The starting design is an 85-residue helical minibinder directed at a DUF5615 domain-containing protein from Nitrospira.

Target sequence: MKFLLDVCCSSHSLRRLLVECGHDVRLVSETDPRASDETVLAMAHEEGRVVITEDKDFGELIAVQRRPHSGIIRFLELSVSEQVTAMQEVLSHYRSELELRAVMVVTRGRIRVRPRT

Starting binder sequence: SSYYEEARRLLAQLSPEERAEFIEIMEDAAFFQFPGEEDLFEEEEDENGDEDAEEADERLDEDLDDFFETAVKFLRRFIARRRAA

Predicted starting complex, target first:
Amino acid sequence: MKFLLDVCCSSHSLRRLLVECGHDVRLVSETDPRASDETVLAMAHEEGRVVITEDKDFGELIAVQRRPHSGIIRFLELSVSEQVTAMQEVLSHYRSELELRAVMVVTRGRIRVRPRT
Amino acid sequence: SSYYEEARRLLAQLSPEERAEFIEIMEDAAFFQFPGEEDLFEEEEDENGDEDAEEADERLDEDLDDFFETAVKFLRRFIARRRAA
């Protein structure tokens, strides 16, 4: 699949996991590190990329402003190692939901999923 | 909190139909922004750990303030859009 990692989620470990699993990964930090959340969302959707972020402010863009997207995963209060483990779980057990471009919110021990509207 | 009172005041300006529409918007936003909100109603027996109960109360108050501040922001935008139409 194709991913865009927001600056807050640009860890080497997370990127390495995704690349080694055969995914196409781009980093906001290497493209436009000053990009607004609106710009990040638009860039990702233009290329069919799932956004990976920690930032809650994407919620306003998708729920209130109803901007188009190609899937979003938000990590909340997870360390880098926890994010890697959680992403392995998502890719192993939630692949169908990702292919349907779902919105996912991931906390320690829990993955919450909503269909794209 | 002052944000709670402001949110109630703004909600009172909406018709029942407008309020229902806003509630759907806020539910979607809260899923993304405040994913622990439904856990507050169901008692998680194994997460009371070694944390100080007083510190846990302070975090809850801050989360609720953040939630209502966000609700006020979205309510003002929602009302402004409907008045412009």

All structures and binding changes described here come from computational prediction, and none is measured.

Helix 2 of the binder supplies most of the interface. Its Phe31 lies against target strand residues Val103, Val105, Arg112, Val113 and Arg114, while its Phe32 sits between those strands and a target helix bearing Phe58, Gly59 and Ile62. Nearby, binder Asp28 forms a salt bridge with target Arg114, and binder Ile25 touches target Val64. From binder helix 4, Lys73 and Arg77 pair with target Glu60, and binder Phe74 rests on target Glu60 and Val64.

Each variant is made from, and compared with, the best design up to that point, called the parent sequence.

## Variant 1: F31M+Q33E

With F31M+Q33E in helix 2, predicted affinity decreases. Binder Met31 still reaches target Val105, Arg112 and Arg114, but loses the ring's contacts with Val103 and Val113. Binder Glu33 hydrogen-bonds to the target backbone at Glu60, where glutamine did so at Lys56. Reduced hydrophobic packing is a plausible cause, although the substitutions are not separated, and neither is kept.

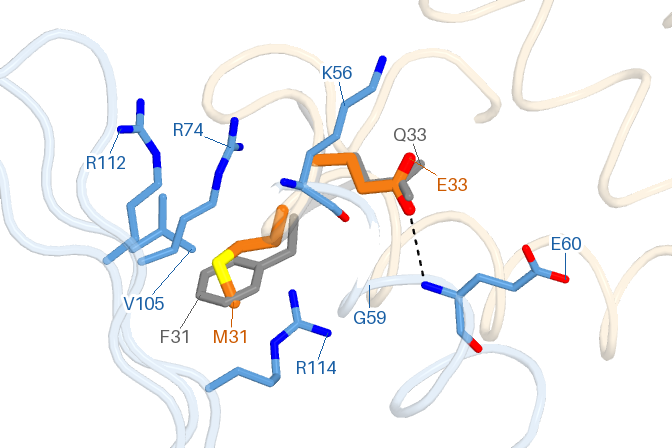
F31M+Q33E near target Lys56, Glu60, Val105, Arg112 and Arg114, with old side chains in gray, new ones in orange and target residues in blue. These views use one predicted model apiece and draw its polar contacts as dashes; the description keeps to bonds found in a majority of the models.

## Variant 2: F31E

F31E makes predicted binding much weaker and is discarded. No reliable bound arrangement emerges, so the explanation rests on the parent sequence. There the ring covers target Val103, Val105 and Val113, and burying a carboxylate against these valines probably costs more than the neighbouring arginines can repay.

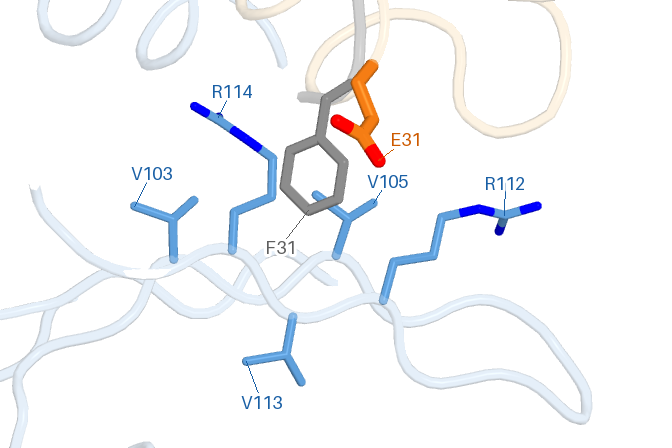
F31E with target Val103, Val105, Arg112, Val113 and Arg114.

## Variant 3: Q33I

Predicted affinity increases with Q33I, which enters the parent sequence. Binder Ile33 gives up glutamine's hydrogen bond to the backbone of target Lys56, but still lies against that residue, adds contact with target Gly59 and keeps its backbone hydrogen bond to target Arg74. A compact nonpolar side chain appears to fit this spot well. Binder Glu38 also gains a salt bridge with target Arg112.

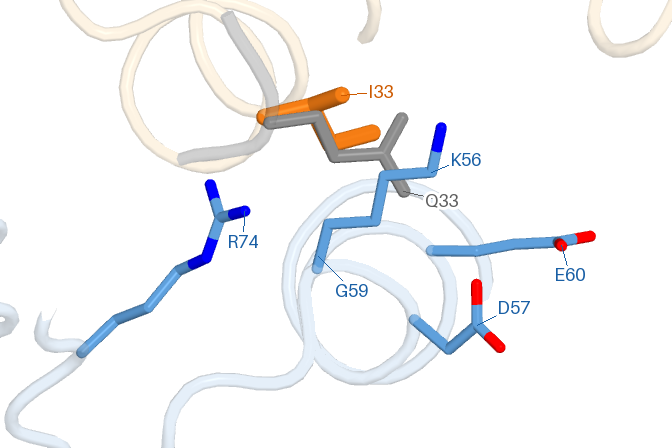
Q33I beside target Lys56, Gly59 and Arg74.

## Variant 4: E38D

E38D, in helix 3, is predicted to be harmless. Binder Glu38 forms salt bridges with target Arg110 and Arg112, whereas the shorter aspartate makes no lasting contact, and binder Ile33 also loses touch with target Gly59. These ion pairs apparently contribute little, as is common where water competes for charged groups. The parent sequence retains Glu38.

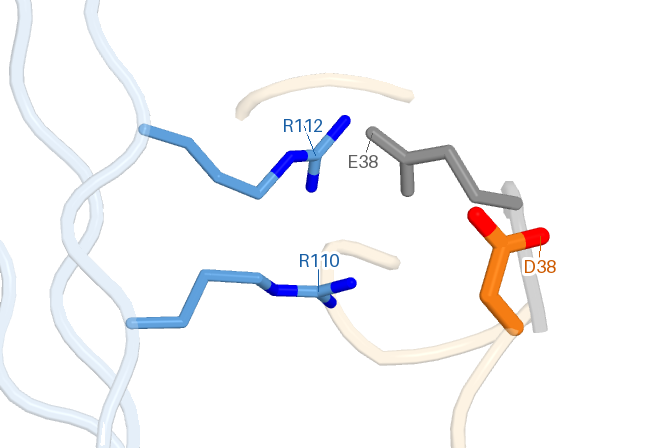
E38D with target Arg110 and Arg112.

## Variant 5: I33E+F74S+R81N

For I33E+F74S+R81N, predicted affinity decreases sharply, and the variant is dropped. The binder cannot be placed with confidence. The substitutions remove the nonpolar side chains that meet target Lys56 and Gly59 (binder Ile33) and target Glu60 and Val64 (binder Phe74), while binder Arg81 is only peripheral. Lost packing is a likely cause, but no one substitution can be blamed.

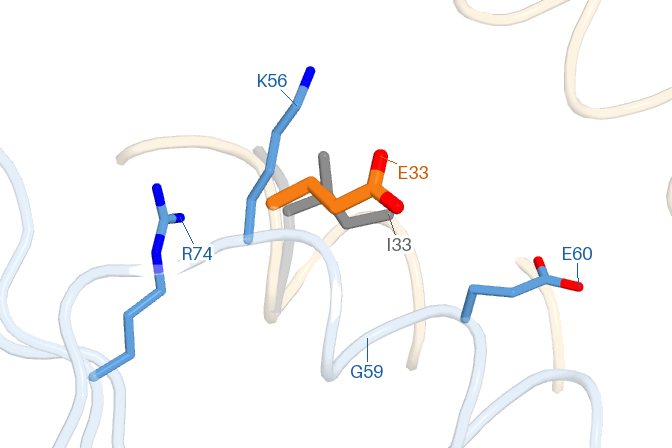
I33E near target Lys56, Gly59, Glu60 and Arg74.

## Variant 6: A29K+I33Y

A29K+I33Y is predicted to be very harmful and is not retained. In the parent sequence, binder Ala29 grazes target Ala63 and Val64, and binder Ile33 sits against target Gly59. Both replacements are larger and might crowd the target helix, though there is no dependable model of the complex to confirm this.

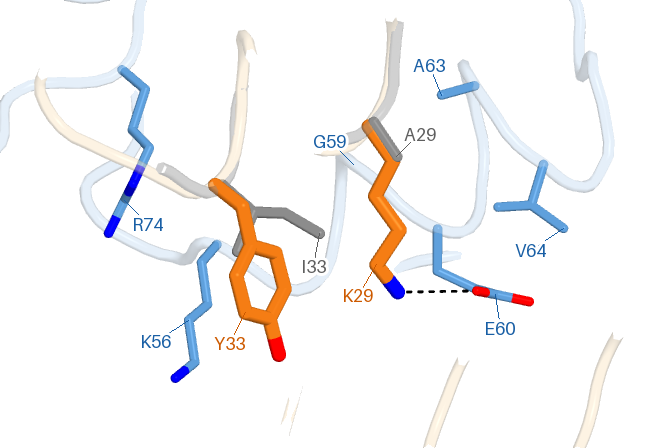
A29K+I33Y with target Lys56, Gly59, Ala63 and Val64.

## Variant 7: I25V+F31L+K73L

Predicted binding is much weaker with I25V+F31L+K73L, so the parent sequence stands. The variant shortens the side chain touching target Val64, removes the aromatic ring from the target strands and eliminates a charge partner of target Glu60. Its binding mode is uncertain, and any of these changes could contribute.

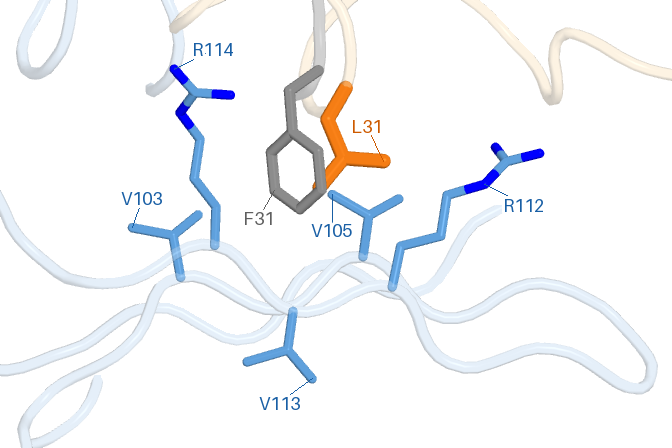
F31L with target Val103, Val105, Arg112, Val113 and Arg114.

## Variant 8: G36Q+R81M

G36Q+R81M is predicted to be helpful, and both substitutions are carried forward. Binder Gln36, in the loop after helix 2, only brushes target Arg110 and Arg112, much as glycine brushed Arg112. Binder Met81, in helix 4, stays as marginal to target Val64 and Gln65 as arginine was. Elsewhere, binder Phe31 gains a backbone hydrogen bond to target Arg112, while binder Phe32, Ile33 and Glu38 lose contacts with target Ile62, Gly59 and Arg112, respectively. These mixed changes do not clearly explain the gain.

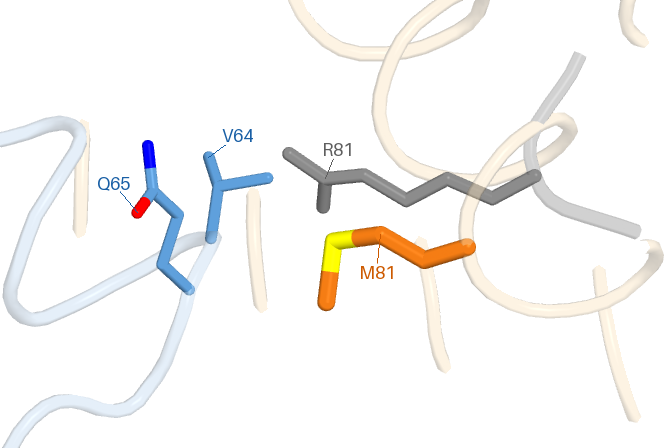
R81M beside target Val64 and Gln65.

## Variant 9: F31H

With F31H, predicted affinity decreases, and phenylalanine stays. Binder His31 remains against target Arg112 and Arg114 but loses the target valines and the backbone hydrogen bond to Arg112. Added packing by binder Phe32 and Arg77 does not compensate. The smaller, more polar ring seems unable to cover the hydrophobic part of this site.

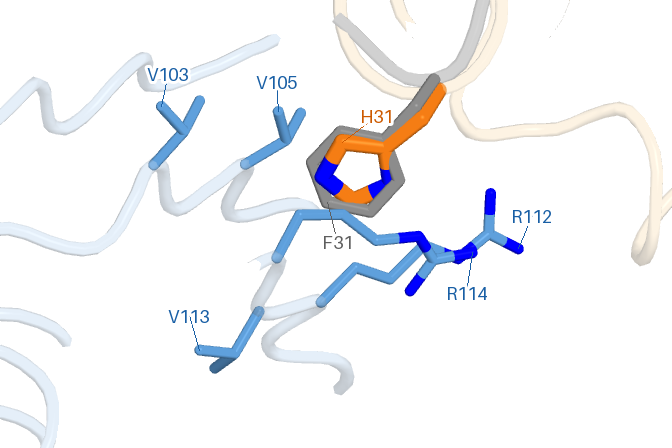
F31H near target Val103, Val105, Arg112, Val113 and Arg114.

## Variant 10: F32E

F32E greatly decreases predicted affinity and is rejected. In the parent sequence, binder Phe32 is surrounded by target Lys56, Phe58, Gly59, Ile72, Arg74 and Val103. Glutamate would put a charge into this largely nonpolar pocket and leave it underfilled, which may be why no convincing complex is obtained.

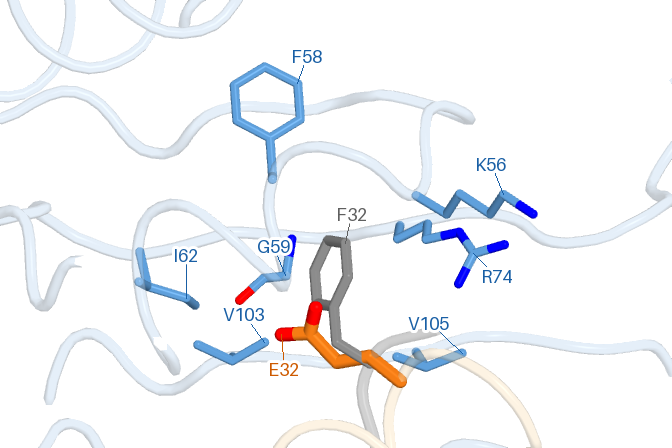
F32E among target Phe58, Gly59, Ile62, Arg74 and Val103.

## Variant 11: E27D

Predicted binding is essentially unchanged by E27D, in helix 2. Binder Asp27 keeps the backbone hydrogen bond to target Arg114 and adds a salt bridge with it, while binder Phe31 loses its backbone bond to target Arg112. The changes may cancel, or each may matter little. Glu27 remains in the parent sequence.

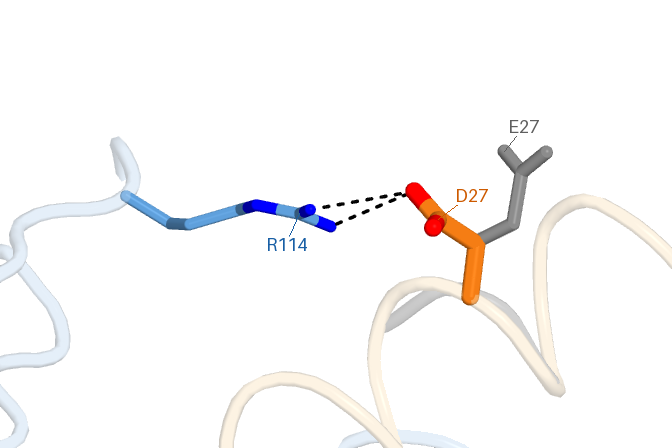
E27D beside target Arg114.

## Variant 12: F32L+M81T

F32L+M81T gives much weaker predicted binding and is set aside. Binder Leu32 occupies the same pocket as phenylalanine, gaining target Ile62 and losing Lys56, and binder Thr81 no longer reaches the target consistently. The flanking binder residues Phe31 and Ile33 lose their backbone hydrogen bonds to target Arg112 and Arg74, respectively. Leucine may seat this segment less well, although an effect of M81T cannot be excluded.

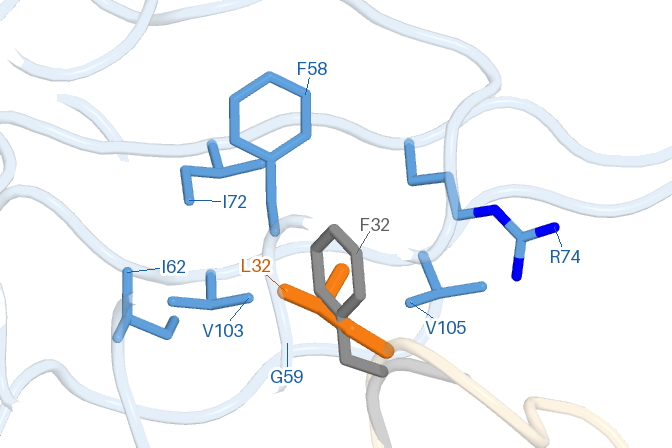
F32L among target Phe58, Ile62, Ile72, Arg74 and Val103.

## Variant 13: E27A+D28Y+E38L

E27A+D28Y+E38L leaves predicted affinity about the same and is not adopted. Binder Ala27 loses the backbone bond to target Arg114. Binder Tyr28 trades a salt bridge with that arginine for packing against target Ile62, Ala63, Val103, Arg114 and Thr117, plus a hydrogen bond to the backbone of target Pro115. Binder Leu38 rests on target Arg112 instead of pairing with Arg110. The new packing may simply offset the lost polar interactions.

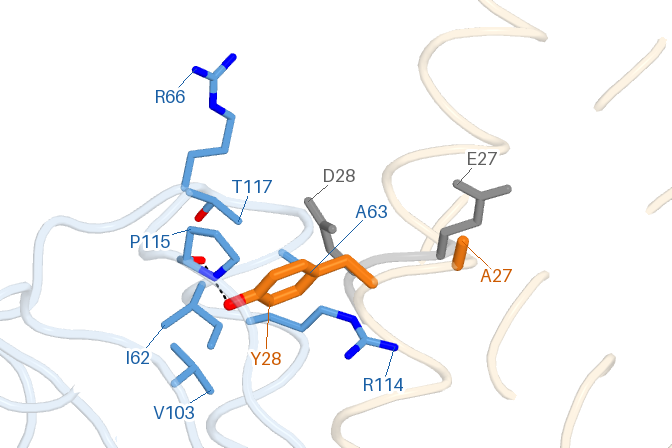
E27A+D28Y with target Ile62, Ala63, Arg114, Pro115 and Thr117.

## Variant 14: E27L+F31H+Q36E

E27L+F31H+Q36E is predicted to be harmful, leaving the parent sequence in place. Binder His31 again loses the target valines, retaining only target Arg114, and binder Leu27 makes no stable contact. Binder Glu36 touches target Thr107 but lies near the similarly charged target Glu77. Since F31H alone weakens predicted binding, it could account for the result, with repulsion a possible addition.

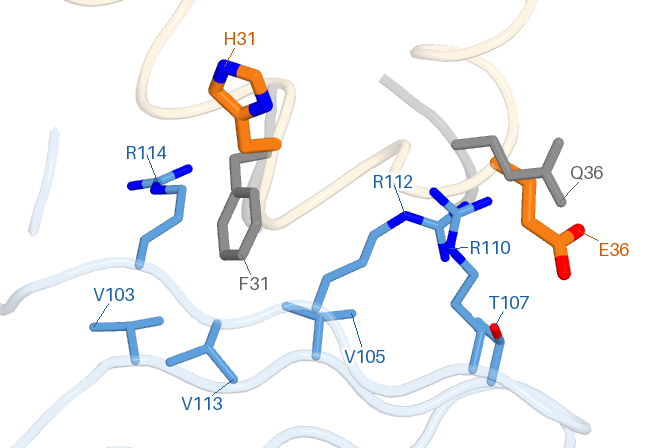
F31H+Q36E near target Val103, Val105, Thr107, Arg112 and Arg114.

## Variant 15: I25V+F31Y

Predicted affinity decreases greatly with I25V+F31Y, and neither substitution is kept. Binder Val25 preserves contact with target Val64. Binder Tyr31, like histidine, meets target Arg112 and Arg114 but loses the strand valines and the backbone bond to Arg112. Its hydroxyl may be poorly tolerated on that nonpolar surface, though I25V is never tested alone and may share responsibility.

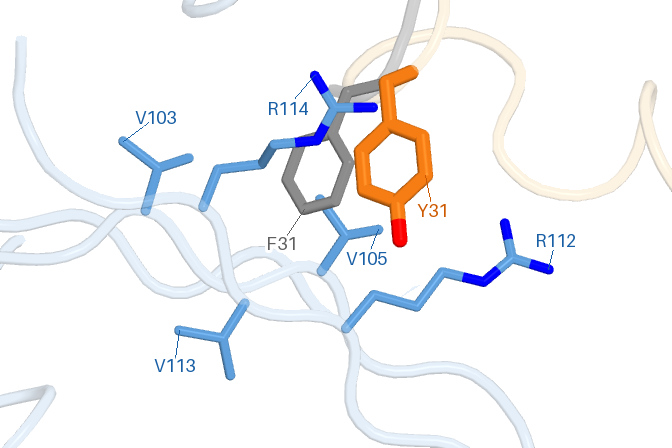
F31Y with target Val103, Val105, Arg112, Val113 and Arg114.

## Variant 16: F32L+Q36Y+F74E

With F32L+Q36Y+F74E, predicted binding is far weaker, and the variant is discarded. It has no well-defined position on the target. Besides removing the pocket-filling ring and enlarging a peripheral loop residue, it puts an acid where binder Phe74 lay against target Glu60 and Val64. Both lost packing and charge repulsion are plausible causes.

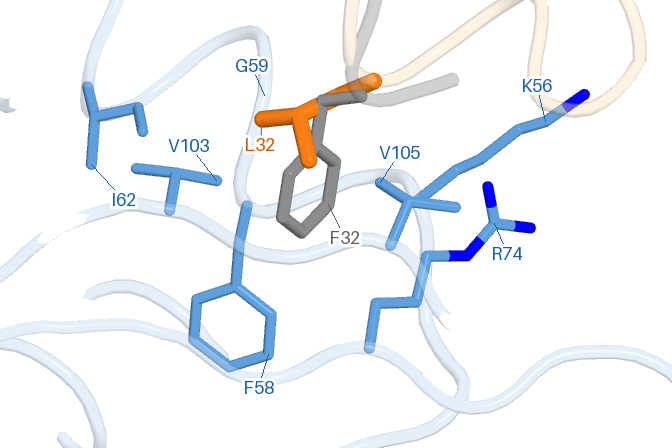
F32L near target Lys56, Phe58, Gly59, Ile62 and Arg74.

## Variant 17: F31V+F32L

F31V+F32L is predicted to be highly harmful and is not carried forward. Both side chains remain hydrophobic, yet the complex is no longer reliably modelled. This suggests that the target strands and adjoining pocket select for size and flat shape as well as nonpolar character, at one or both positions.

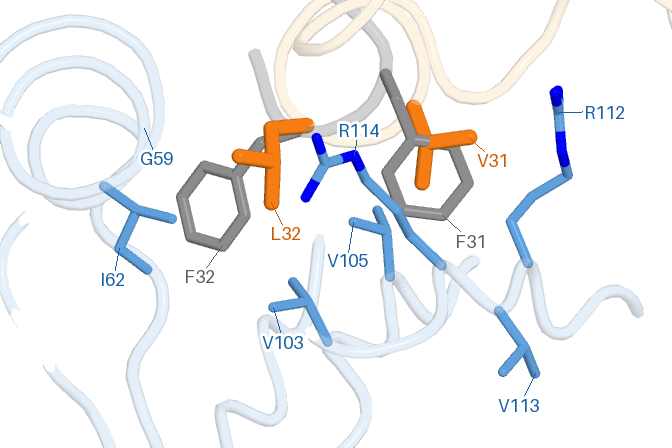
F31V+F32L with target Gly59, Ile62, Val103, Val105 and Arg114.

## Variant 18: F31M+F32I+E38D

F31M+F32I+E38D causes a large decrease in predicted affinity, and the parent sequence is unchanged. The new contacts cannot be assigned with confidence. E38D alone is neutral in an earlier background, so loss of the rings that cover the target strands and fill the pocket is the likelier cause.

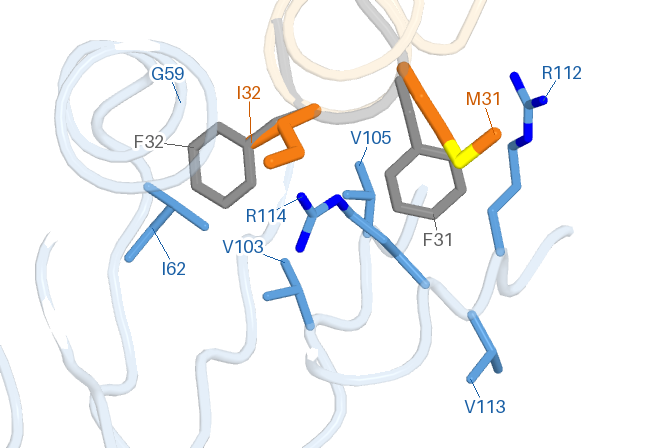
F31M+F32I near target Ile62, Val103, Val105, Arg112 and Arg114.

## Variant 19: D28E+E69R+R77K

Predicted binding is stronger with D28E+E69R+R77K, and all three substitutions are kept. The longer binder Glu28 forms a salt bridge with target Arg66 in place of Arg114, while lying against target Ala63 and Arg114. In helix 4, binder Lys77 gives up arginine's pairing with target Glu60, keeps target Val64 and adds Gln65. Binder position 69 makes no persistent contact before or after, and binder Glu27 loses its backbone bond to target Arg114. The extra reach at binder position 28 may help, but its contribution is not isolated.

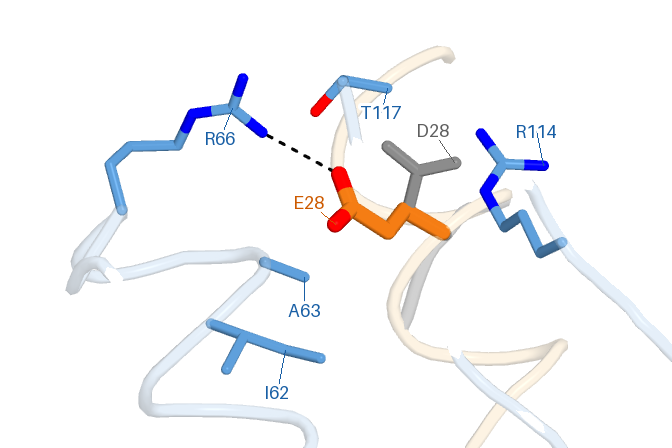
D28E with target Ile62, Ala63, Arg66, Arg114 and Thr117.

## Final design and target preferences

Variant 19 is the best design overall and carries D28E+Q33I+G36Q+E69R+R77K+R81M. Its predicted binding is much stronger than that of the starting design, and its interface is modelled with confidence.

Final binder sequence: SSYYEEARRLLAQLSPEERAEFIEIMEEAAFFIFPQEEDLFEEEEDENGDEDAEEADERLDEDLDDFFRTAVKFLRKFIAMRRAA

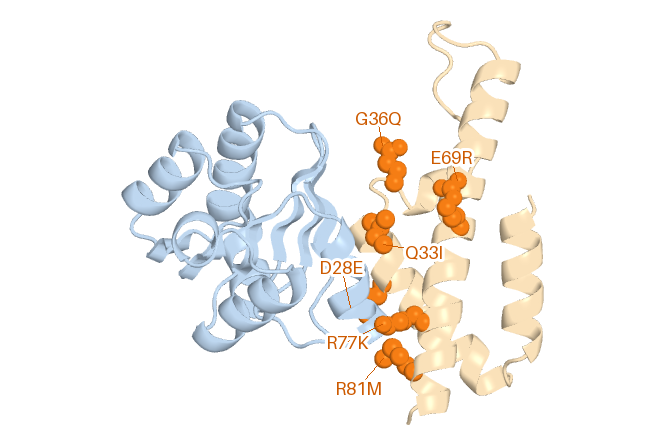
The whole final complex, with the target in pale blue, the binder in pale orange and side chains that differ from the start as orange spheres.

The predictions favor a hydrophobic anchor at the end of binder helix 2. Binder Phe31 covers target Val103, Val105 and Val113, and binder Phe32 fills the pocket lined by target Phe58, Gly59, Ile72 and Val103. At binder position 33, beside target Lys56, a compact nonpolar isoleucine is preferred to glutamine. Backbone hydrogen bonds to target Arg74 and Arg112 secure this segment and the following loop.

Around the anchor, the favored design holds binder Ile25 and Phe74 against target Val64 and pairs binder Lys73 with target Glu60, although these positions are only tested in combinations. Binder Glu28, Glu37 and Glu38 meet target Arg66, Arg112 and Arg110, respectively, and the long side chains of binder Lys77 and Met81 lie against target Gln65. Binder positions 27 and 38 tolerate change, and an extra salt bridge at the rim need not raise predicted affinity.

The predictions argue most clearly against an acidic residue at binder position 31 or 32, and every variant that replaces either phenylalanine fares worse, even with another ring or an aliphatic side chain. On less direct evidence, they also disfavor acids at binder positions 33 and 74 and added bulk at positions 29 and 33 together.